# Edits to an antibody Fv directed at a DUF465 domain-containing protein

The target was a DUF465 domain-containing protein from Pseudomonadota, possibly a single domain of it.

Target sequence: MSLEKQSELRQQLLLLQDEHRAIECTIDEEQLNPLPDQLLMQRHKRRKLQIKEQIVNIENKLLPDIIA

Starting Fv, numbered sequentially along each chain: VH: QVQLVQSGAEVKKPGASVKVSCKASGYTFTTYEMHWVRQAPGQGLEWMGETFPEDGGTTYNEKFKGKATMTRDTSTSTAYMELSSLRSEDTAVYYCTILLNVVTSEWYWGQGTLVTVSS VL: DIVMTQTPLSLSVTPGQPASISCRSSQSLLTSNGFSSLEWYLQKPGQSPKLLIYKASNRASGVPDRFSGSGSGTGFTLKISRVEAEDVGVYYCFQELQVPPTFGGGTKLEIK

The predicted pose of the binder on its target:
């Protein structure tokens, strides 16, 4: 796997980590809503799980710095 | 390799039903919503709805409630969309599609299934 | 529902000339992360749609750099710096920020 591909994957990982934090905030805010939208909450929780899987999938493709 | 392979073209008479299949491979089938999009001849694209394969939950575009029924079989990694009470206006290409990477918007599309409704 | 409005409905372009396609959404597509959730697709005759641009301005893998996207919030533009014969087809803008996800009405690009 090329160094260019590794760099793209690391960038995607950072963006996915940002998305994970964003969806967690959205879920937390909606839980404080006195009239929560249960269908929307379910969709957000599904998205969070998908992001977590995408993070793991990218991490499995990354080479450790020490291993050459 | 991510793949969505749809069933073949169908010709139906008004009033009949059709069930389109979409066999998925190359990713965790249960984790991602399967979406359905239609395109009538010479027309644009319309989102019809989605199924979440893990629990079979569905969300339909209101335009297609009562017309479309979306299901799945997790043992075969296959999603289905059934169209009932077919009319000539239902003639279209029907696509299944999935989003596997939210940051790059990497959507994967089936090849499309032409459903022709004619008397 | 978020209505996506594309202009023009069709373009006839001489090869080598630029093209510009506009898309306007009825509601802001700006997300809390500062990105606009707007995609551009090209559908060539007889094919499924192919992603060109995501998050308003990022080219998808394998898309030539003559394609560029710009805009934020409710107004977006797809530009082709020099149109080639292979660029013929129908271009769609698309949002999935809200359910239902919606497409623009399409812009047909032809070569004159």
């Amino acid at each position: 796997m090329s160094l260019e591909k590794q760099s793209e994957l690391r960038q995607q990982l950072l963006l996915l980590q940002d998305e994970h934090r964003a969806i967690e905030c959205t879920i937390d805010e909606e839980q404080l809503n006195p009239l929560p939208d249960q269908l929307l909450m379910q969709r957000h929780k599904r998205r969070k799980l998908q992001i977590k899987e995408q993070i793991v999938n990218i991490e499995n493709k990354l080479l450790p710095d020490i291993i050459a | 390799q991510v793949q969505l392979v749809q069933s073949g073209a169908e010709v139906k008479k008004p009033g009949a039903s059709v069930k389109v299949s979409c066999k998925a491979s190359g990713y965790t089938f249960t984790t991602y919503e399967m979406h359905w999009v239609r395109q009538a001849p010479g027309q644009g694209l319309e989102w019809m709805g989605e199924t979440f394969p893990e629990d079979g939950g569905t969300t339909y575009n209101e335009k297609f409630k009562g017309k479309a029924t979306m299901t799945r079989d997790t043992s075969t990694s296959t999603a289905y969309m059934e169209l009932s009470s077919l009319r000539s206006e239902d003639t279209a290409v029907y696509y299944c599609t999935i989003l596997l990477n939210v940051v790059t918007s990497e959507w994967y599309w089936g090849q499309g299934t032409l459903v022709t409704v004619s008397s | 529902d978020i209505v996506m409005t594309q202009t023009p409905l069709s373009l006839s372009v001489t090869p080598g000339q630029p093209a510009s396609i506009s898309c306007r959404s009825s509601q802001s597509l700006l997300t809390s992360n500062g990105f606009s959730s707007l995609e551009w697709y090209l559908q060539k005759p007889g094919q499924s749609p192919k992603l060109l641009i995501y998050k308003a301005s990022n080219r998808a893998s394998g898309v030539p750099d003559r394609f560029s996207g710009s805009g934020s919030g409710t107004g977006f533009t797809l530009k082709i710096s020099r149109v080639e014969a292979e660029d013929v087809g129908v271009y769609y803008c698309f949002q999935e920020l809200q359910v239902p996800p919606t497409f623009g009405g399409g812009t047909k690009l032809e070569i004159k």

All structures and effects were computed, not measured, with outcomes obtained by comparing the scores of predicted interfaces.

Trial 1. Asparagine in place of heavy-chain Glu33, in CDR-H1, scored far below the starting design. The glutamate had formed a hydrogen bond with target Gln50, and the variant could not be placed reliably on the target. A shorter, uncharged side chain may be a poor match for this arginine-rich stretch of helix.

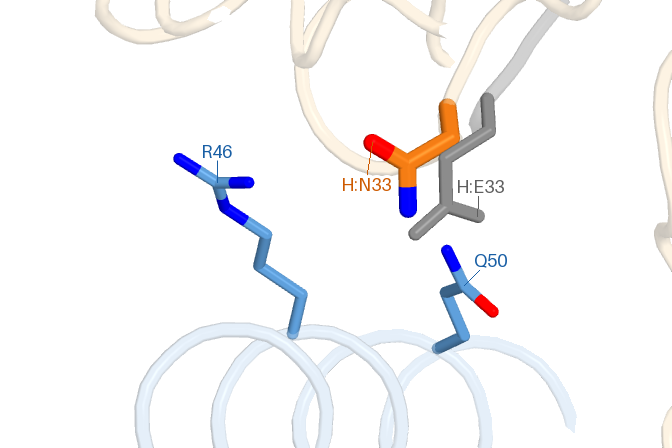
Asparagine (orange) in place of heavy-chain Glu33 (gray), with target Arg46 and Gln50 (blue). Throughout, dashed lines are the polar contacts of just the one model drawn; only those that persist from model to model count as bonds in the text.

Trial 2. Tyrosine in place of heavy-chain Thr104, in CDR-H3, scored level with the incumbent, the best design so far, and was not kept. Both side chains lay against target Gln12. Contacts gained elsewhere with target Leu39 and Arg43 may have offset those that neighbouring CDR-H3 residues lost with Gln12 and Gln54.

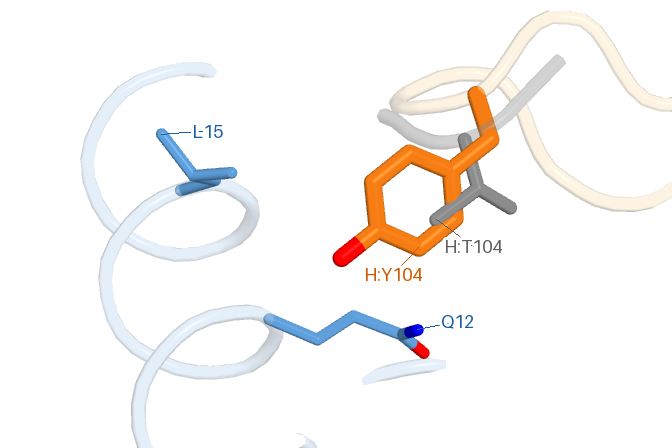
Tyrosine in place of heavy-chain Thr104, with target Gln12 and Leu15.

Trial 3. Leucine, lysine and isoleucine in place of heavy-chain Tyr32 (CDR-H1), Leu100 and Val102 (both CDR-H3), respectively, gave much lower predicted affinity. Tyr32 had rested against target Gln50 and hydrogen-bonded to Glu53, while the other two bonded to Gln54 through their backbones. No dependable complex emerged, and the effects of the edits could not be separated.

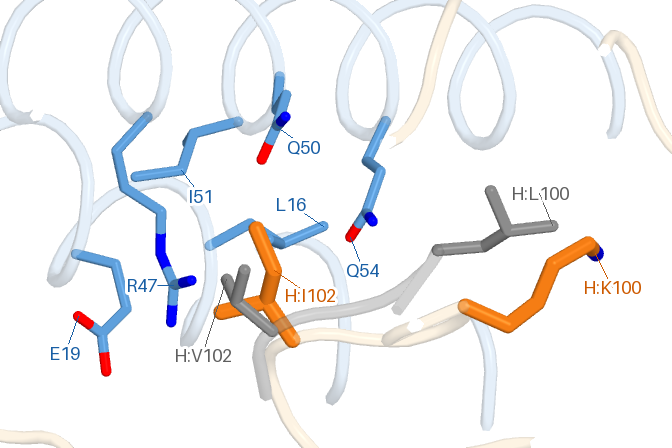
Lysine and isoleucine in place of heavy-chain Leu100 and Val102, near target Arg47, Ile51 and Gln54.

Trial 4. Arginine in place of heavy-chain Glu33 was predicted to be severely damaging. The edit removed a hydrogen-bond partner of target Gln50 and left the binding position uncertain. Repulsion from target Arg46 and Arg47 is plausible, but neutral asparagine had also fared badly, so loss of the glutamate is the simpler inference.

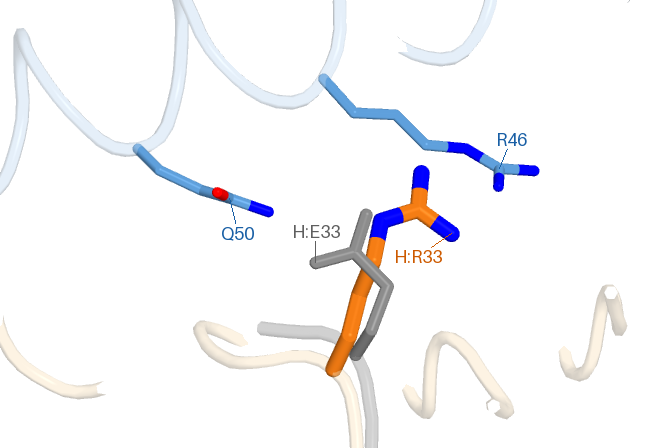
Arginine in place of heavy-chain Glu33, overlaid on the earlier pose, with target Arg46 and Gln50.

Trial 5. A variant with serine, leucine and proline in place of heavy-chain Thr31 (CDR-H1), Glu33 and Leu99 (CDR-H3) was far inferior by the score. Thr31 and Glu33 had both engaged target Gln50, whereas Leu99 only grazed Arg47. The new contacts could not be established, though losing Glu33 may have been enough to cause the drop.

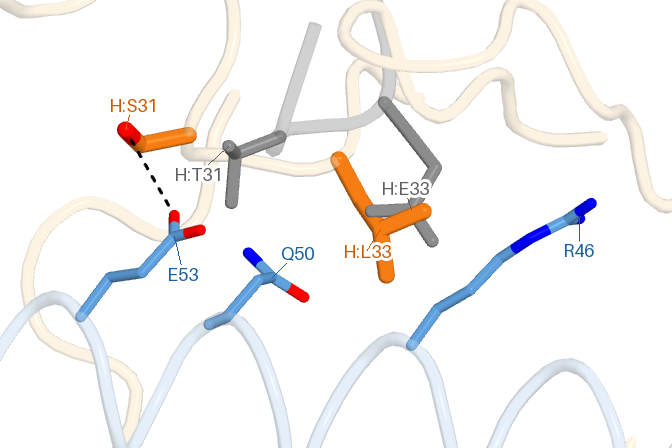
Serine and leucine in place of heavy-chain Thr31 and Glu33, with target Arg46, Gln50 and Glu53.

Trial 6. Glutamate, proline and isoleucine in place of heavy-chain Thr31, Leu99 and Leu100 scored far below the incumbent. Thr31 and Leu100 had made backbone hydrogen bonds to target Gln50 and Gln54, respectively, and the variant had no well-defined placement. Proline may have distorted CDR-H3, or the new carboxylate may have repelled target Glu53.

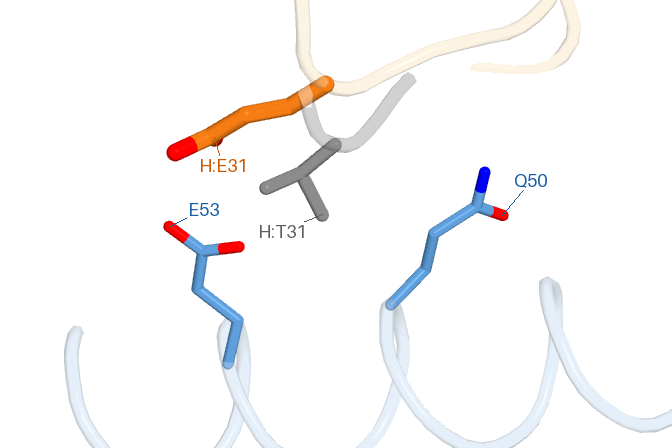
Glutamate in place of heavy-chain Thr31, with target Gln50 and Glu53.

Trial 7. With leucine in place of heavy-chain Asn101 (CDR-H3) and phenylalanine in place of light-chain Asn33 (CDR-L1), predicted affinity was lower. Hydrogen bonds to target Gln12 and Glu19 gave way to packing, by leucine against Leu16 and by phenylalanine against Ala22, Cys25 and Thr26. Heavy-chain Val102 also lost its backbone bond to target Gln54. The added nonpolar contact apparently did not repay these losses.

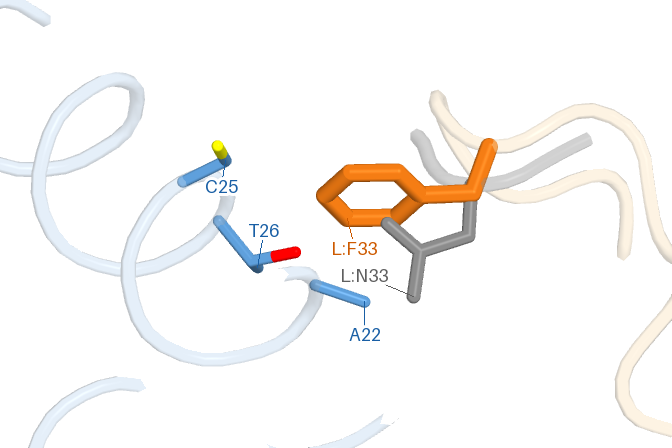
Phenylalanine in place of light-chain Asn33, with the old binder overlaid on the new pose, near target Ala22, Cys25 and Thr26.

Trial 8. Isoleucine in place of heavy-chain Thr31 scored above the starting design, and this variant became the incumbent. The backbone hydrogen bond to target Gln50 remained, while side-chain packing moved from Gln50 to Leu49 and Glu53. A larger nonpolar group probably covers this part of the helix better. Light-chain Glu96 gained a salt bridge to target Arg43, but that had also appeared in trials 2 and 7 without a net benefit.

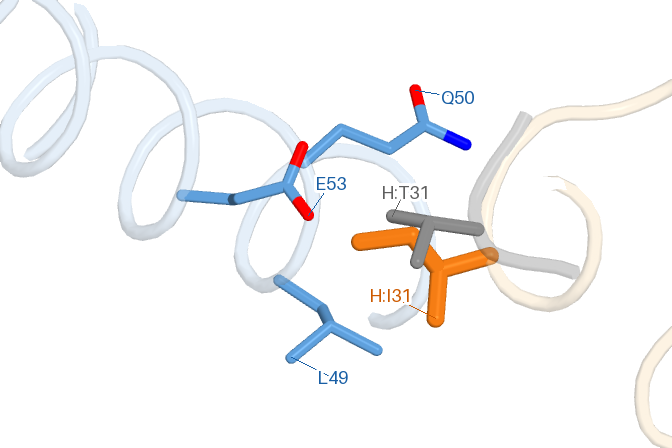
Isoleucine in place of heavy-chain Thr31, with target Leu49, Gln50 and Glu53.

Trial 9. Tryptophan in place of heavy-chain Phe52 (CDR-H2), together with leucine in place of heavy-chain Val102, was predicted to be advantageous, and both were carried forward. The larger ring kept contact with target Arg46 and reached Leu49. Leucine lay against target Gln50, Ile51 and Gln54, where valine had met Arg47 and Ile51 and made a backbone bond to Gln54. Heavy-chain Tyr32 gained a hydrogen bond to target Gln54. Fuller packing may have outweighed the loss of contacts with target Gln12 and of the salt bridge from heavy-chain Asp55 to target Arg46, although neither edit was tested alone.

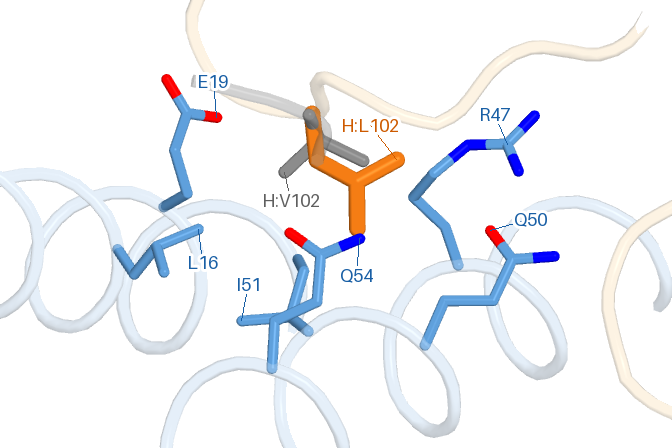
Leucine in place of heavy-chain Val102, near target Arg47, Gln50, Ile51 and Gln54.

Trial 10. Valine and glycine in place of heavy-chain Ile31 and Tyr32 lowered predicted affinity sharply. The original pair had spanned target Leu49, Gln50, Glu53 and Gln54, and the variant yielded no trustworthy arrangement. Removing the aromatic ring and loosening the loop are possible causes, with the share due to valine unknown.

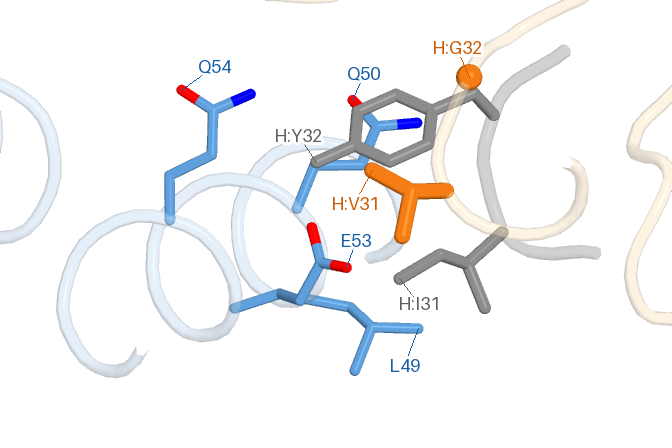
Valine and glycine in place of heavy-chain Ile31 and Tyr32, overlaid on the earlier pose, with target Leu49, Gln50, Glu53 and Gln54.

Trial 11. Leucine and phenylalanine in place of heavy-chain Glu33 and Leu102 were far inferior by the score. In the incumbent, Glu33 made a salt bridge with target Arg47 as well as its bond to Gln50, and Leu102 sat against Ile51. The variant's placement was unresolved. Phenylalanine may have been too bulky, but the result also matched the earlier replacements of Glu33.

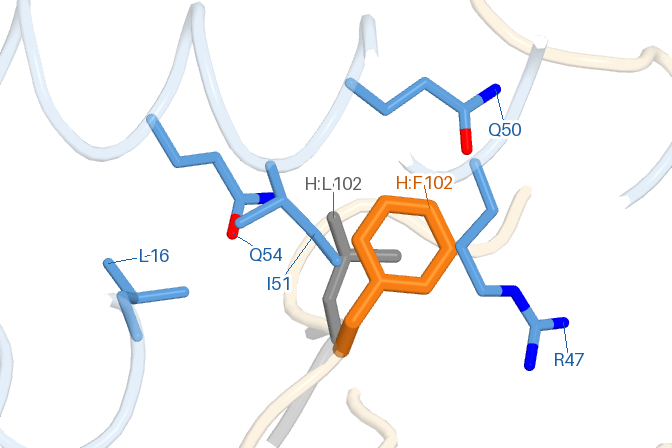
Phenylalanine in place of heavy-chain Leu102, near target Arg47, Gln50, Ile51 and Gln54.

Trial 12. Isoleucine in place of light-chain Val99, in CDR-L3, was predicted to be tolerated, with no clear gain, and the incumbent stood. The longer side chain retained contact with target Arg43 and extended to Leu39, an addition evidently too small to matter alone.

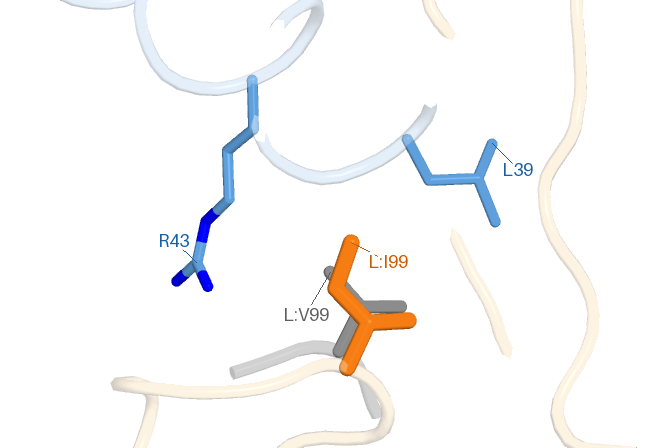
Isoleucine in place of light-chain Val99, with target Leu39 and Arg43.

Trial 13. Phenylalanine in place of heavy-chain Leu100, with valine and isoleucine in place of light-chain Ser32 (CDR-L1) and Val99, gave higher predicted affinity, and all three entered the incumbent. Serine had only skimmed target Thr26 and Glu29, whereas valine settled against both and against Cys25. Ile99 met target Leu39, Leu40 and Arg43, and Phe100 preserved the backbone bond to target Gln54. The new CDR-L1 packing is a plausible contributor, since Ile99 alone had been neutral, but its effect was not isolated.

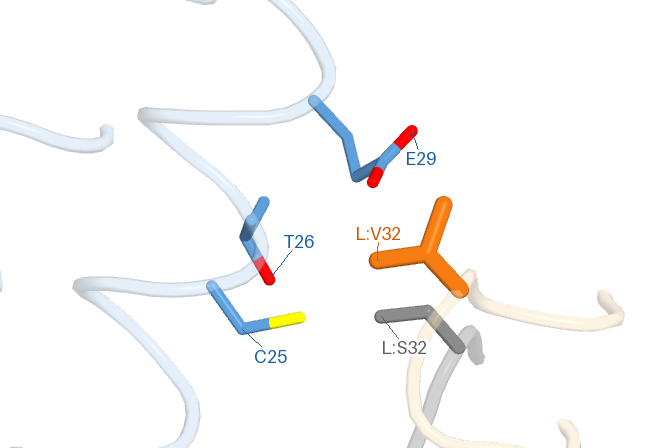
Valine in place of light-chain Ser32, with target Cys25, Thr26 and Glu29.

Trial 14. Leucine in place of heavy-chain Tyr32, now as a single edit, scored far below the incumbent. Tyrosine had leaned on target Gln50 and hydrogen-bonded to Glu53 and Gln54, and without it the complex could not be modelled with assurance. Leucine lacks both the ring and the hydroxyl, whose loss could also account for trials 3 and 10.

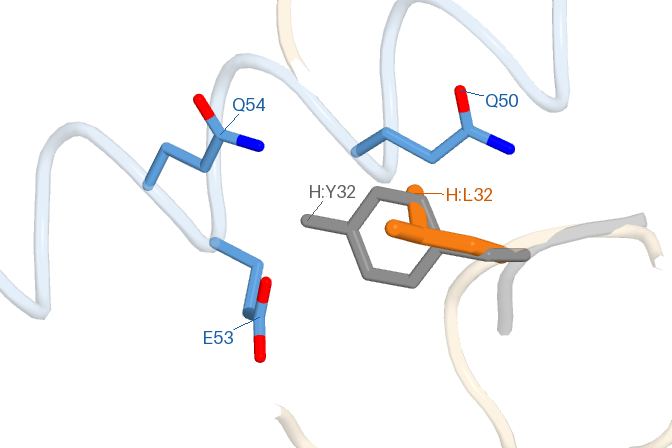
Leucine in place of heavy-chain Tyr32, overlaid on the earlier pose, with target Gln50, Glu53 and Gln54.

Trial 15. Tyrosine and glycine in place of heavy-chain Leu99 and Phe100 were predicted to be highly damaging. Leu99 had been seated against target Arg47, which tyrosine scarcely reached, and glycine kept no stable contact where Phe100 had bonded to target Gln54. The binder shifted, and heavy-chain Val103 left target Leu15. Because glycine can still make backbone bonds, the original side chains may have served to hold the loop in shape.

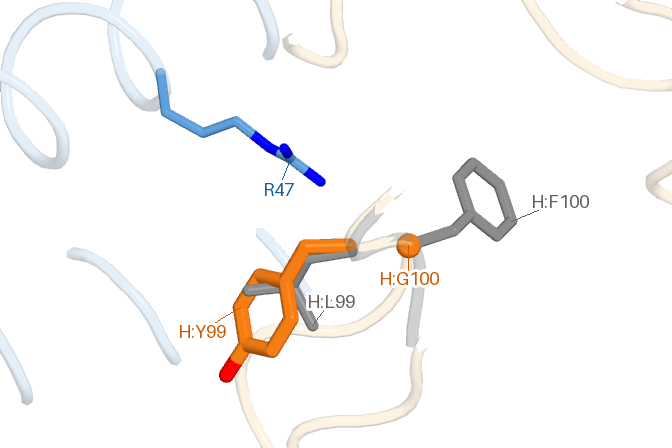
Tyrosine and glycine in place of heavy-chain Leu99 and Phe100, with the old binder overlaid on the new pose, near target Arg47.

Trial 16. Leucine in place of heavy-chain Ile31 was about equal by the score and was not adopted. It kept the backbone bond to target Gln50 and the packing against Glu53, although both it and heavy-chain Trp52 lost touch with target Leu49. Those Leu49 contacts therefore seemed dispensable.

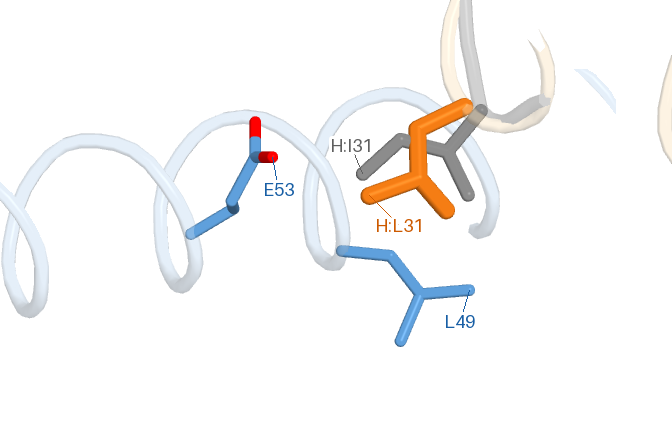
Leucine in place of heavy-chain Ile31, with target Leu49 and Glu53.

Trial 17. Valine in place of light-chain Asn33 left predicted affinity essentially unchanged, and the asparagine stayed. Valine preserved packing against target Ala22 but gave up hydrogen bonds to the Ala22 backbone and Thr26, suggesting that these bonds brought little net benefit.

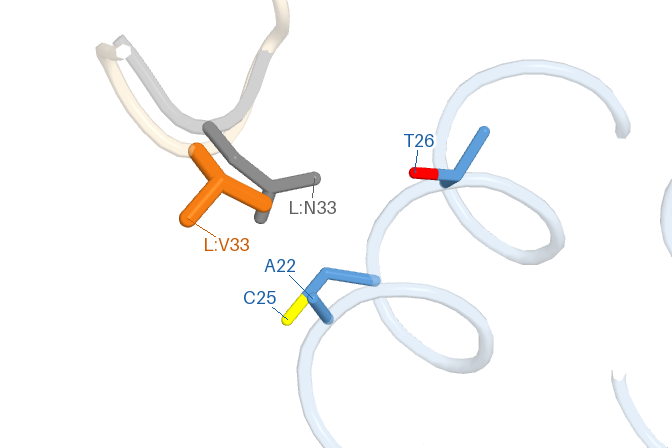
Valine in place of light-chain Asn33, with target Ala22, Cys25 and Thr26.

Trial 18. Asparagine, isoleucine and valine in place of heavy-chain Glu33, Phe100 and Leu102 scored far below the incumbent. The original residues had together engaged target Arg47, Gln50, Ile51 and Gln54, and no credible binding geometry was found for the variant. The asparagine edit had been very damaging alone in trial 1, so little could be inferred about the other two.

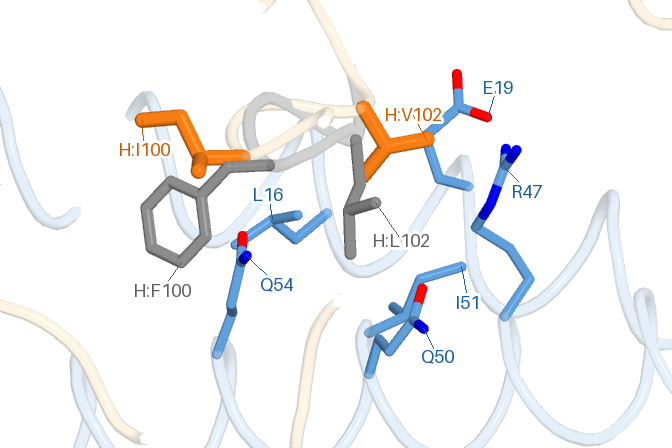
Isoleucine and valine in place of heavy-chain Phe100 and Leu102, overlaid on the earlier pose, near target Arg47, Gln50, Ile51 and Gln54.

The best design overall was that of trial 13, which scored far above the start and had a confidently predicted interface. It differed from the start by heavy-chain Ile31, Trp52, Phe100 and Leu102 and light-chain Val32 and Ile99.

Final Fv: VH: QVQLVQSGAEVKKPGASVKVSCKASGYTFTIYEMHWVRQAPGQGLEWMGETWPEDGGTTYNEKFKGKATMTRDTSTSTAYMELSSLRSEDTAVYYCTILFNLVTSEWYWGQGTLVTVSS VL: DIVMTQTPLSLSVTPGQPASISCRSSQSLLTVNGFSSLEWYLQKPGQSPKLLIYKASNRASGVPDRFSGSGSGTGFTLKISRVEAEDVGVYYCFQELQIPPTFGGGTKLEIK

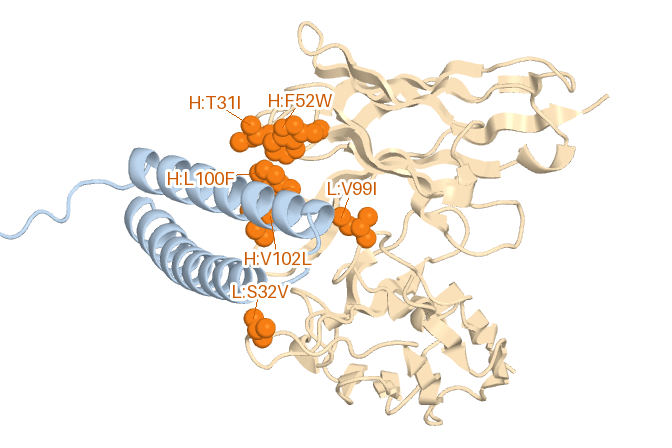
The final complex, with the target in pale blue, the binder in pale orange and the side chains that differ from the start as orange spheres.

For this target, the predictions favor a polar core directed at the helix running through Arg43 to Gln54. Heavy-chain Tyr32 and Glu33 supply hydrogen bonds to target Gln50, Glu53 and Gln54, and every variant lacking either scored far lower. Salt bridges from heavy-chain Glu50 and light-chain Glu96 and Lys55 to target Arg43, Arg47 and Glu19, respectively, accompany this core, though they were never edited.

Around it, the predictions favor somewhat larger nonpolar side chains, most clearly isoleucine or leucine at heavy-chain position 31. Heavy-chain Trp52 and Leu102 were favored as a pair, and heavy-chain Phe100 with light-chain Val32 and Ile99 as a group. The changes to avoid are replacement of heavy-chain Tyr32 or Glu33 and, on the weaker evidence of combined edits, proline, tyrosine at heavy-chain position 99 or glycine at 100 in CDR-H3, and bulky nonpolar groups at heavy-chain 101 and light-chain 33 together.